A phenylalanine on a strand of the target, a DUF4864 domain-containing protein from Gammaproteobacteria, marks this site, beside a helix that mixes polar and hydrophobic side chains. The binder is a 79-residue minibinder.

Target sequence: MNKLFGILLLTLVFNVSADTLKNITDTRNLSDKMVKHFILKEFQKGINIAKPYWPLAPVELDSLVNQIEGQWPIVDQRFGKAIDSDFVKKEVIGSSFIRYYYLHKFQKHAIYWQITFYKPKDEWVLNNLLFLDTLDTLFELQE

Starting binder: MKAKYIAVFAYKYDPDAFFVEFFNADPTDLDGNAKLLGGRWVSKEELEELKKEFPNLVNNFSKSFSFGDEESKLKEKEE

All structures and effects on binding here are a model's predictions, and none is measured. Each variant edits the template, the best binder so far, and edits carry forward only where stated.

## Variant 1

Phe9Gln/Phe67Asn/Glu71Gln replaces two binder rings: Phe9 lies against target Gln67, and Phe67 against target Gln71, Val75, Phe131 and Asp133. Binder Glu71 has no lasting contact. This variant is predicted to engage the target far less tightly than the template does. No reliable pose emerges. Lost ring packing is a plausible cause, though the edits are not separated.

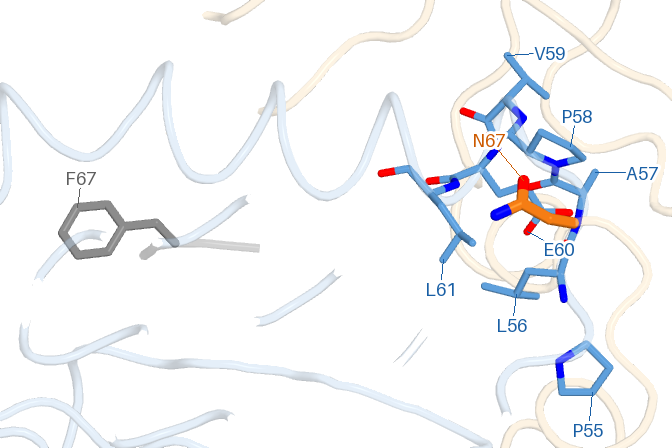
Phe67Asn laid onto the template's pose near target Pro55 to Leu61, with the old side chain gray, the new one orange and target residues blue. These views use one predicted model apiece and draw its polar contacts as dashes; the discussion ignores those that don't recur across predictions.

## Variant 2

Glu21Asn shortens a side chain on the binder's second strand that hydrogen-bonds to target Ser63 and Asn66. The edit is predicted to be unfavorable for binding. The binder's placement becomes uncertain, perhaps because asparagine cannot reach both helix residues.

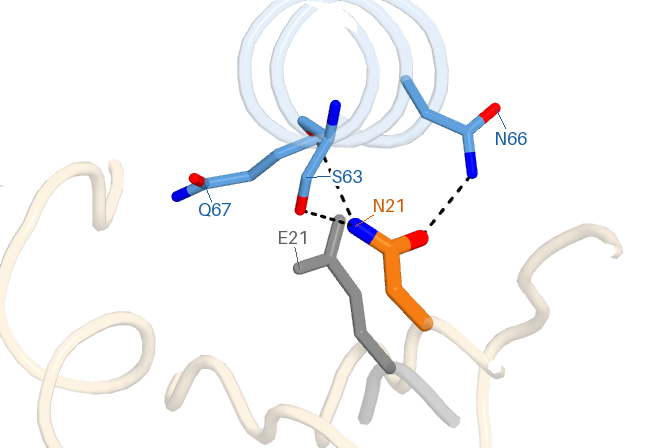
Glu21Asn with target Ser63, Asn66 and Gln67.

## Variant 3

Lys12Thr/Glu70His alters two loop residues: Lys12 hydrogen-bonds to target Thr134, while Glu70 has no regular partner. Given these edits, the model expects essentially unaltered binding. Neither new residue holds a contact, the pose shifts, and binder Tyr13 leaves target Arg78 and Asp133, suggesting that these contacts are dispensable here.

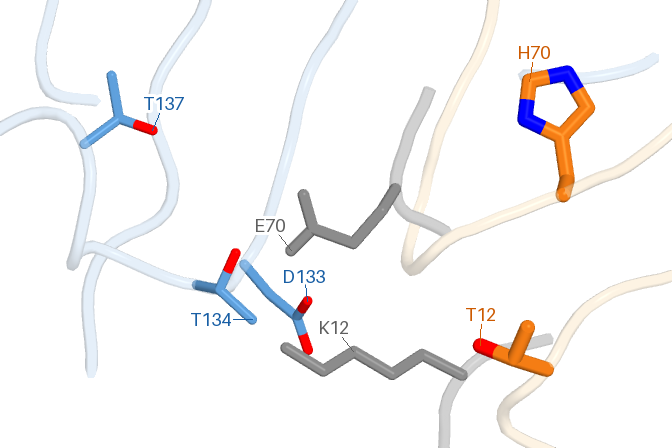
Lys12Thr/Glu70His with target Asp133, Thr134 and Thr137.

## Variant 4

Glu21Ser/Gly68His changes the partner of target Ser63 and Asn66, plus a loop glycine grazing target Asp133. The pair pushes predicted binding sharply downward. The model finds no dependable arrangement. Serine may be too short, and histidine may crowd the loop.

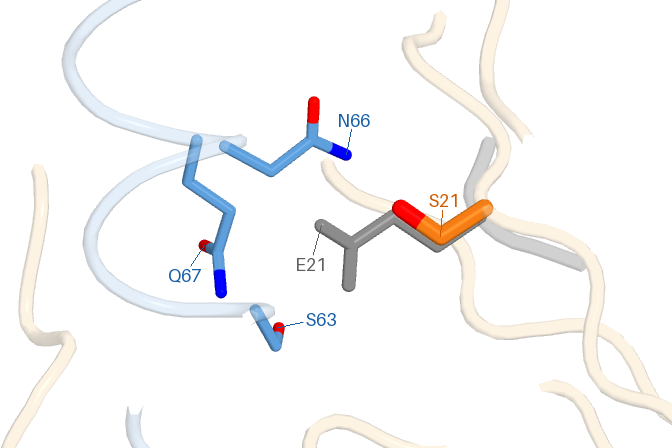
Glu21Ser laid onto the template's pose, with target Ser63, Asn66 and Gln67.

## Variant 5

Glu21Asn/Ser62Leu again shortens the link to target Ser63 and Asn66, and replaces a loop serine that brushes target Glu60. Relative to the template, the pair seems to disfavor complex formation in the model. The pose is uncertain, as with Glu21Asn alone, so leucine offers no apparent rescue.

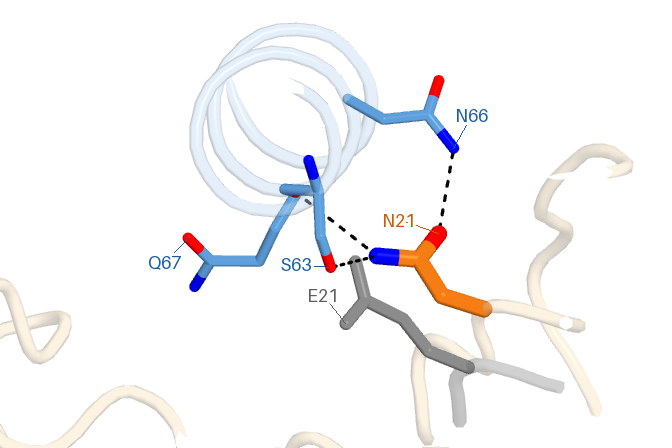
Glu21Asn beside target Ser63, Asn66 and Gln67.

## Variant 6

Phe67Lys puts a charge in place of the loop ring touching target Gln71, Val75, Phe131 and Asp133. This binder is expected to engage the target far less tightly. It has no trustworthy pose. The single edit shows that binder Phe67 matters, probably because it covers hydrophobic surface that suits lysine poorly.

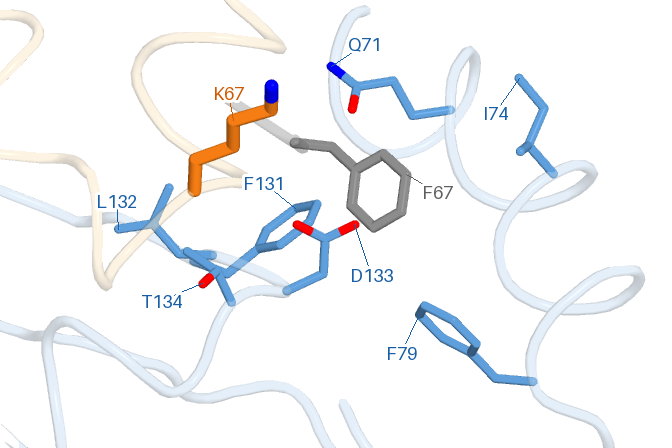
Phe67Lys laid onto the template's pose, near target Gln71, Phe79, Phe131 and Asp133.

## Variant 7

Ala10Ser/Glu70Leu changes a first-strand residue and a loop residue, neither in steady contact with the target. The pair is predicted to be favorable for binding and enters the template. Leu70 rests on target Gln71, while Ser10 makes no lasting contact. In the shifted pose, binder Phe67 trades target Asp133 for Leu64 and Gln67. The added packing may explain the gain, though neither edit is tested alone.

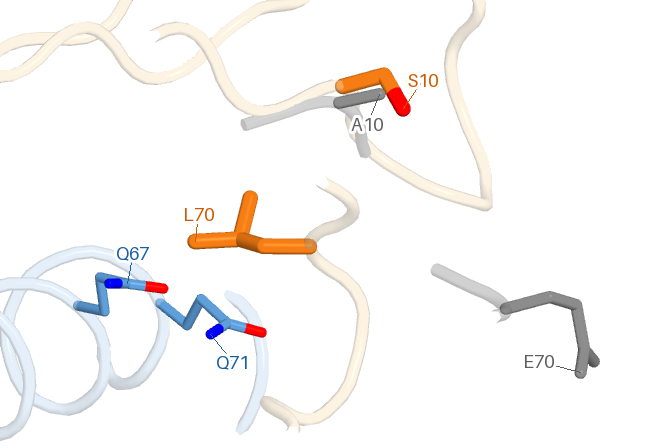
Ala10Ser/Glu70Leu with target Gln67 and Gln71, the old binder laid onto the new pose.

## Variant 8

Glu21Gln removes the charge but keeps the length of the side chain bonded to target Ser63 and Asn66. Given this edit, the model expects improved binding, and it is kept. Gln21 retains both hydrogen bonds and adds one to the backbone of target Ser63. The likely advantage is an amide that donates as well as accepts, with the reach asparagine lacks.

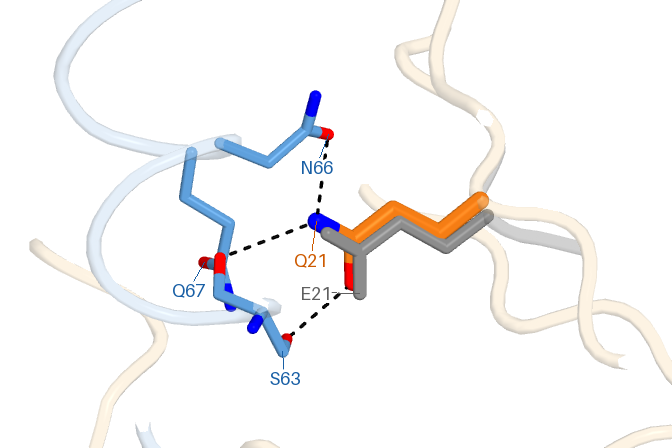
Glu21Gln with target Ser63, Asn66 and Gln67.

## Variant 9

In Ala17Met/Leu57Ser/Asp69Phe, only loop residue Asp69 starts with any steady contact, a faint one with target Asp133. The trio pushes predicted binding upward and joins the template. Phe69 nestles against target Val75, Phe79, Phe131 and Asp133, and its backbone hydrogen-bonds to target Gln71. Met17 only skims target Ile74, and Ser57 has no partner. Covering the hydrophobic patch is the likeliest reason, although no variant isolates it.

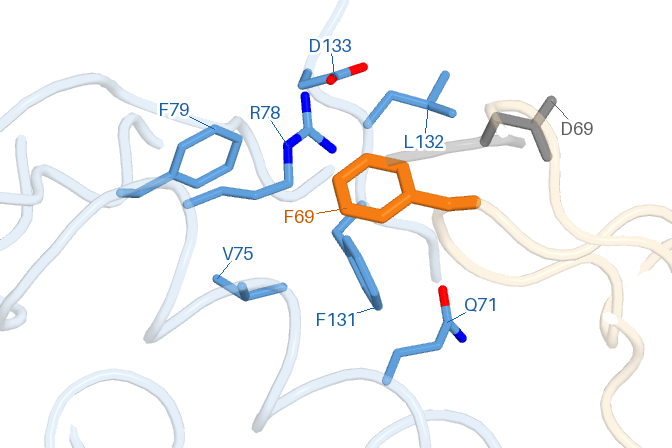
Asp69Phe with target Gln71, Val75, Phe79, Phe131 and Asp133.

## Variant 10

Leu36Gln/Gly68Tyr replaces a loop leucine lying on target Asp62 and Asn66, and a glycine now bonded backbone to backbone with target Phe131. Relative to the template, these edits seem to disfavor the modelled complex. Gln36 hydrogen-bonds to target Asn66 and Tyr68 meets target Leu132, but binder Phe67 loses a backbone bond to target Gln71. Despite the new contacts, the loop may need glycine's flexibility, or position 36 a nonpolar residue.

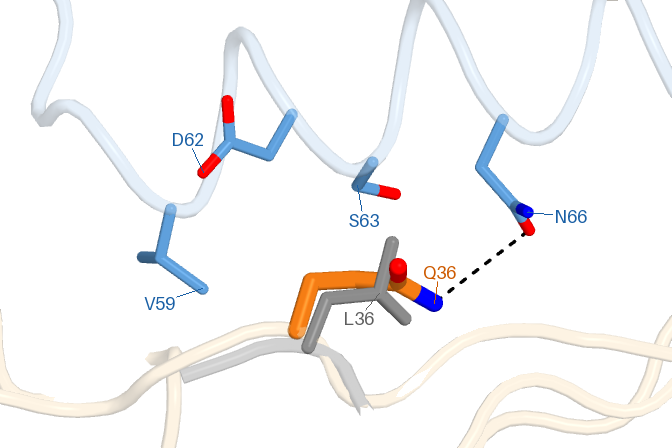
Leu36Gln with target Val59, Asp62, Ser63 and Asn66.

## Variant 11

Phe9Trp/Gln21His enlarges the ring on target Gln67 and replaces the amide bonded to target Ser63 and Asn66. The resulting binder is computed to engage the target less tightly. Trp9 keeps its partner, and His21 still bonds to target Asn66 but no longer to Ser63. Histidine's rigid ring may fit that pair poorly, though tryptophan could also contribute.

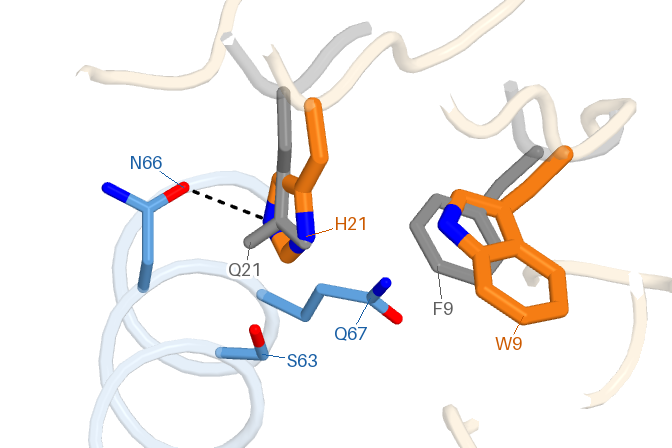
Phe9Trp/Gln21His with target Ser63, Asn66 and Gln67.

## Variant 12

Gln21Ser/Gly39Lys/Ser62Tyr removes the same amide and enlarges two residues that lightly touch target Asn66 and Glu60, respectively. The set is predicted to be strongly unfavorable for binding. Ser21 bonds to target Asp62, Lys39 forms a salt bridge with target Glu69, and the pose shifts, breaking contacts with target Ile74, Arg78 and Asp133. The new polar links apparently cannot replace the original fit.

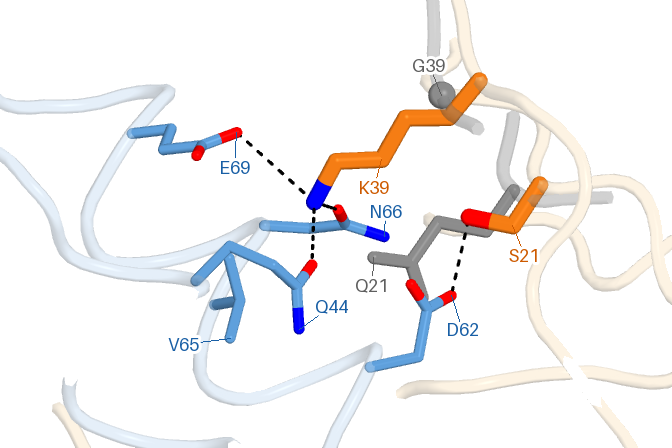
Gln21Ser/Gly39Lys with target Gln44, Asp62, Asn66 and Glu69, the old binder laid onto the new pose.

## Variant 13

Ala34Ile/Leu36Ser edits a loop where alanine grazes target Val59 and leucine covers target Asp62 and Asn66. Given the pair, the model expects greatly diminished binding. Ile34 leans on target Val59 and Ser36 bonds to target Asn66, but binder Gln21 loses hydrogen bonds to target Ser63 and Asn66. Leu36 may help hold that network in place, or isoleucine may disturb it.

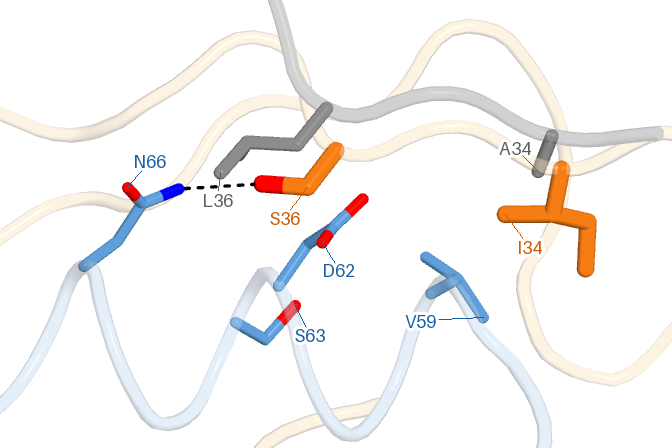
Ala34Ile/Leu36Ser with target Val59, Asp62, Ser63 and Asn66.

## Variant 14

Asn33Asp adds a charge at a loop position with no stable target contact. Basically, predicted binding moves neither way. Asp33 also lacks a partner, which probably explains the tolerance, although binder Tyr13 slips off target Arg78.

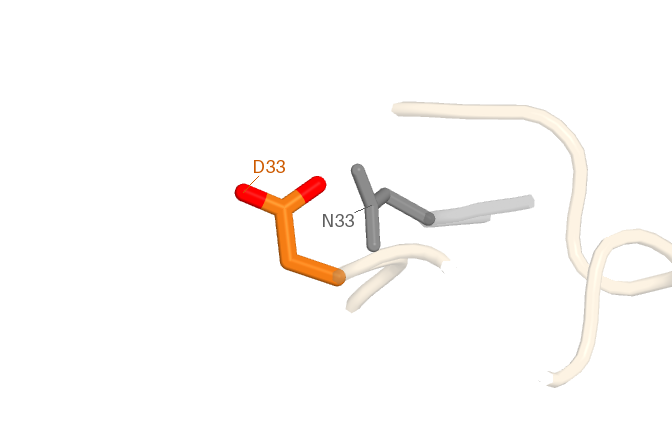
Asn33Asp, with no target residue near enough to draw.

## Variant 15

Ser64Tyr/Phe69Tyr/Leu70His changes three loop residues. Ser64 skims target Leu56 and Asn127 to Leu129, Phe69 covers the hydrophobic patch, and Leu70 rests on target Gln67 and Gln71. Relative to the template, the set seems to disfavor complex formation in the prediction. Tyr64 gains a backbone bond to target Asn128, but Tyr69 loses target Val75 and Phe79, and His70 scarcely reaches target Gln71. Backbone bonds from binder Phe67 and Gly68 also disappear. Added polarity at 69 and 70 plausibly unseats the loop.

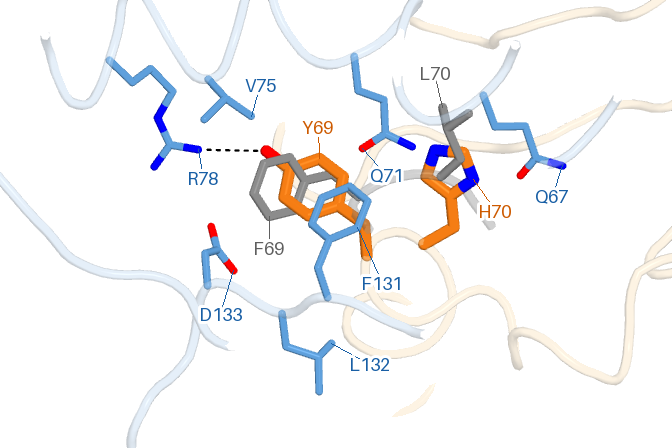
Phe69Tyr/Leu70His with target Gln67, Gln71, Val75 and Phe131.

## Variant 16

Phe23Val shrinks a second-strand residue lying on target Val59. This binder is predicted to engage the target about as tightly as the template does. Val23 hardly reaches that valine, but binder Ala34 now sits against it, which may compensate.

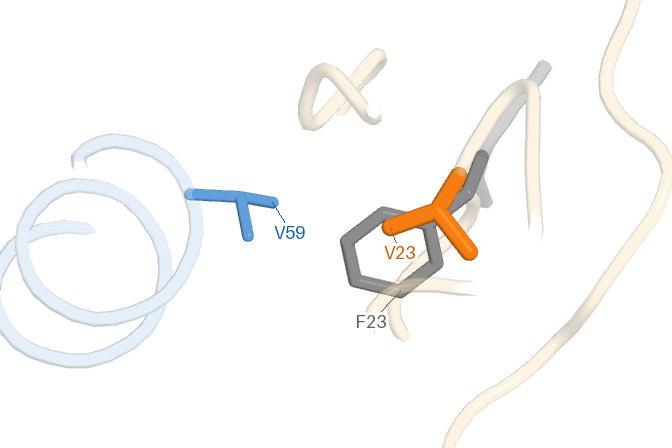
Phe23Val with target Val59.

## Variant 17

Ser64Leu replaces the loop serine in loose contact with target Leu56 and Asn127 to Leu129. The edit is computed to be roughly neutral for binding. Leu64 finds no steady partner, and binder Gly68 loses its backbone bond to target Phe131. The contacts do not explain why this costs so little.

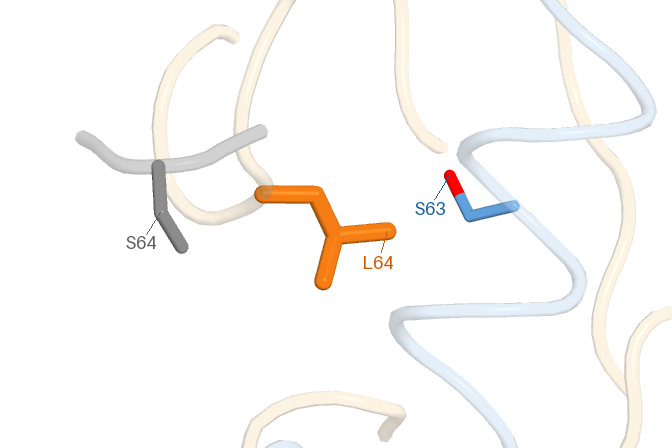
Ser64Leu with target Ser63, the old binder laid onto the new pose.

## Variant 18

Ala25Ser/Leu70Tyr changes a loop alanine with no regular contact and the leucine on target Gln67 and Gln71. Given these edits, the model expects diminished binding. Ser25 stays unengaged. Tyr70 keeps both partners and bonds to the backbone of target Gln67, but binder Phe67 loses its backbone bond to target Gln71. The larger ring may displace the loop.

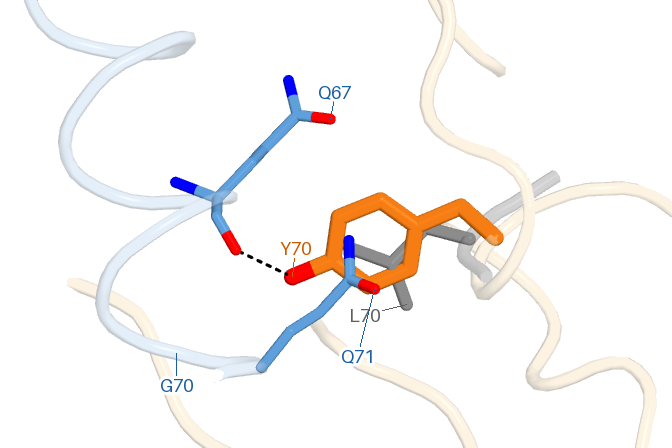
Leu70Tyr with target Gln67, Gly70 and Gln71.

## What the target wants

The best design is variant 9, which carries Ala10Ser/Ala17Met/Gln at 21 from Glu21Gln together with Leu57Ser/Asp69Phe/Glu70Leu. It is predicted to bind far better than the start, with a confidently modelled interface.

Final binder: MKAKYIAVFSYKYDPDMFFVQFFNADPTDLDGNAKLLGGRWVSKEELEELKKEFPNSVNNFSKSFSFGFLESKLKEKEE

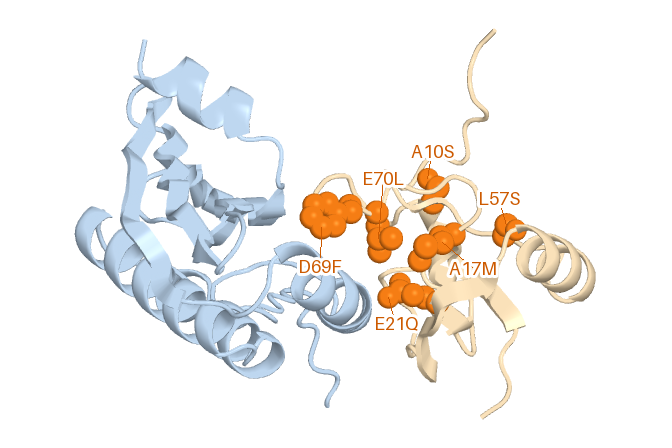
The final complex, with the target pale blue, the binder pale orange and side chains that differ from the start as orange spheres.

The predictions favor a hydrophobic binder loop spanning the target's helix and strand. Binder Phe67 lies on target Leu64, Leu129 and Leu130, binder Phe69 on target Val75, Phe79 and Phe131, and binder Leu70 on target Gln67 and Gln71. Within that loop, Gly68 pairs with the backbone of target Phe131. Along the helix, they favor a long, neutral amide at binder position 21 to bridge target Ser63 and Asn66, with binder Leu36 alongside.

They disfavor lysine at binder position 67 and short side chains at 21. Combined edits also argue, less firmly, against polar residues at 36, bulk at 68, tyrosine at 69 and polar rings at 70. Positions 23, 33 and 64 tolerate the single edits tried. Avoid adding hydrogen bonds at the expense of the hydrophobic loop or the Gln21 network, a trade that repeatedly accompanies weaker predicted binding.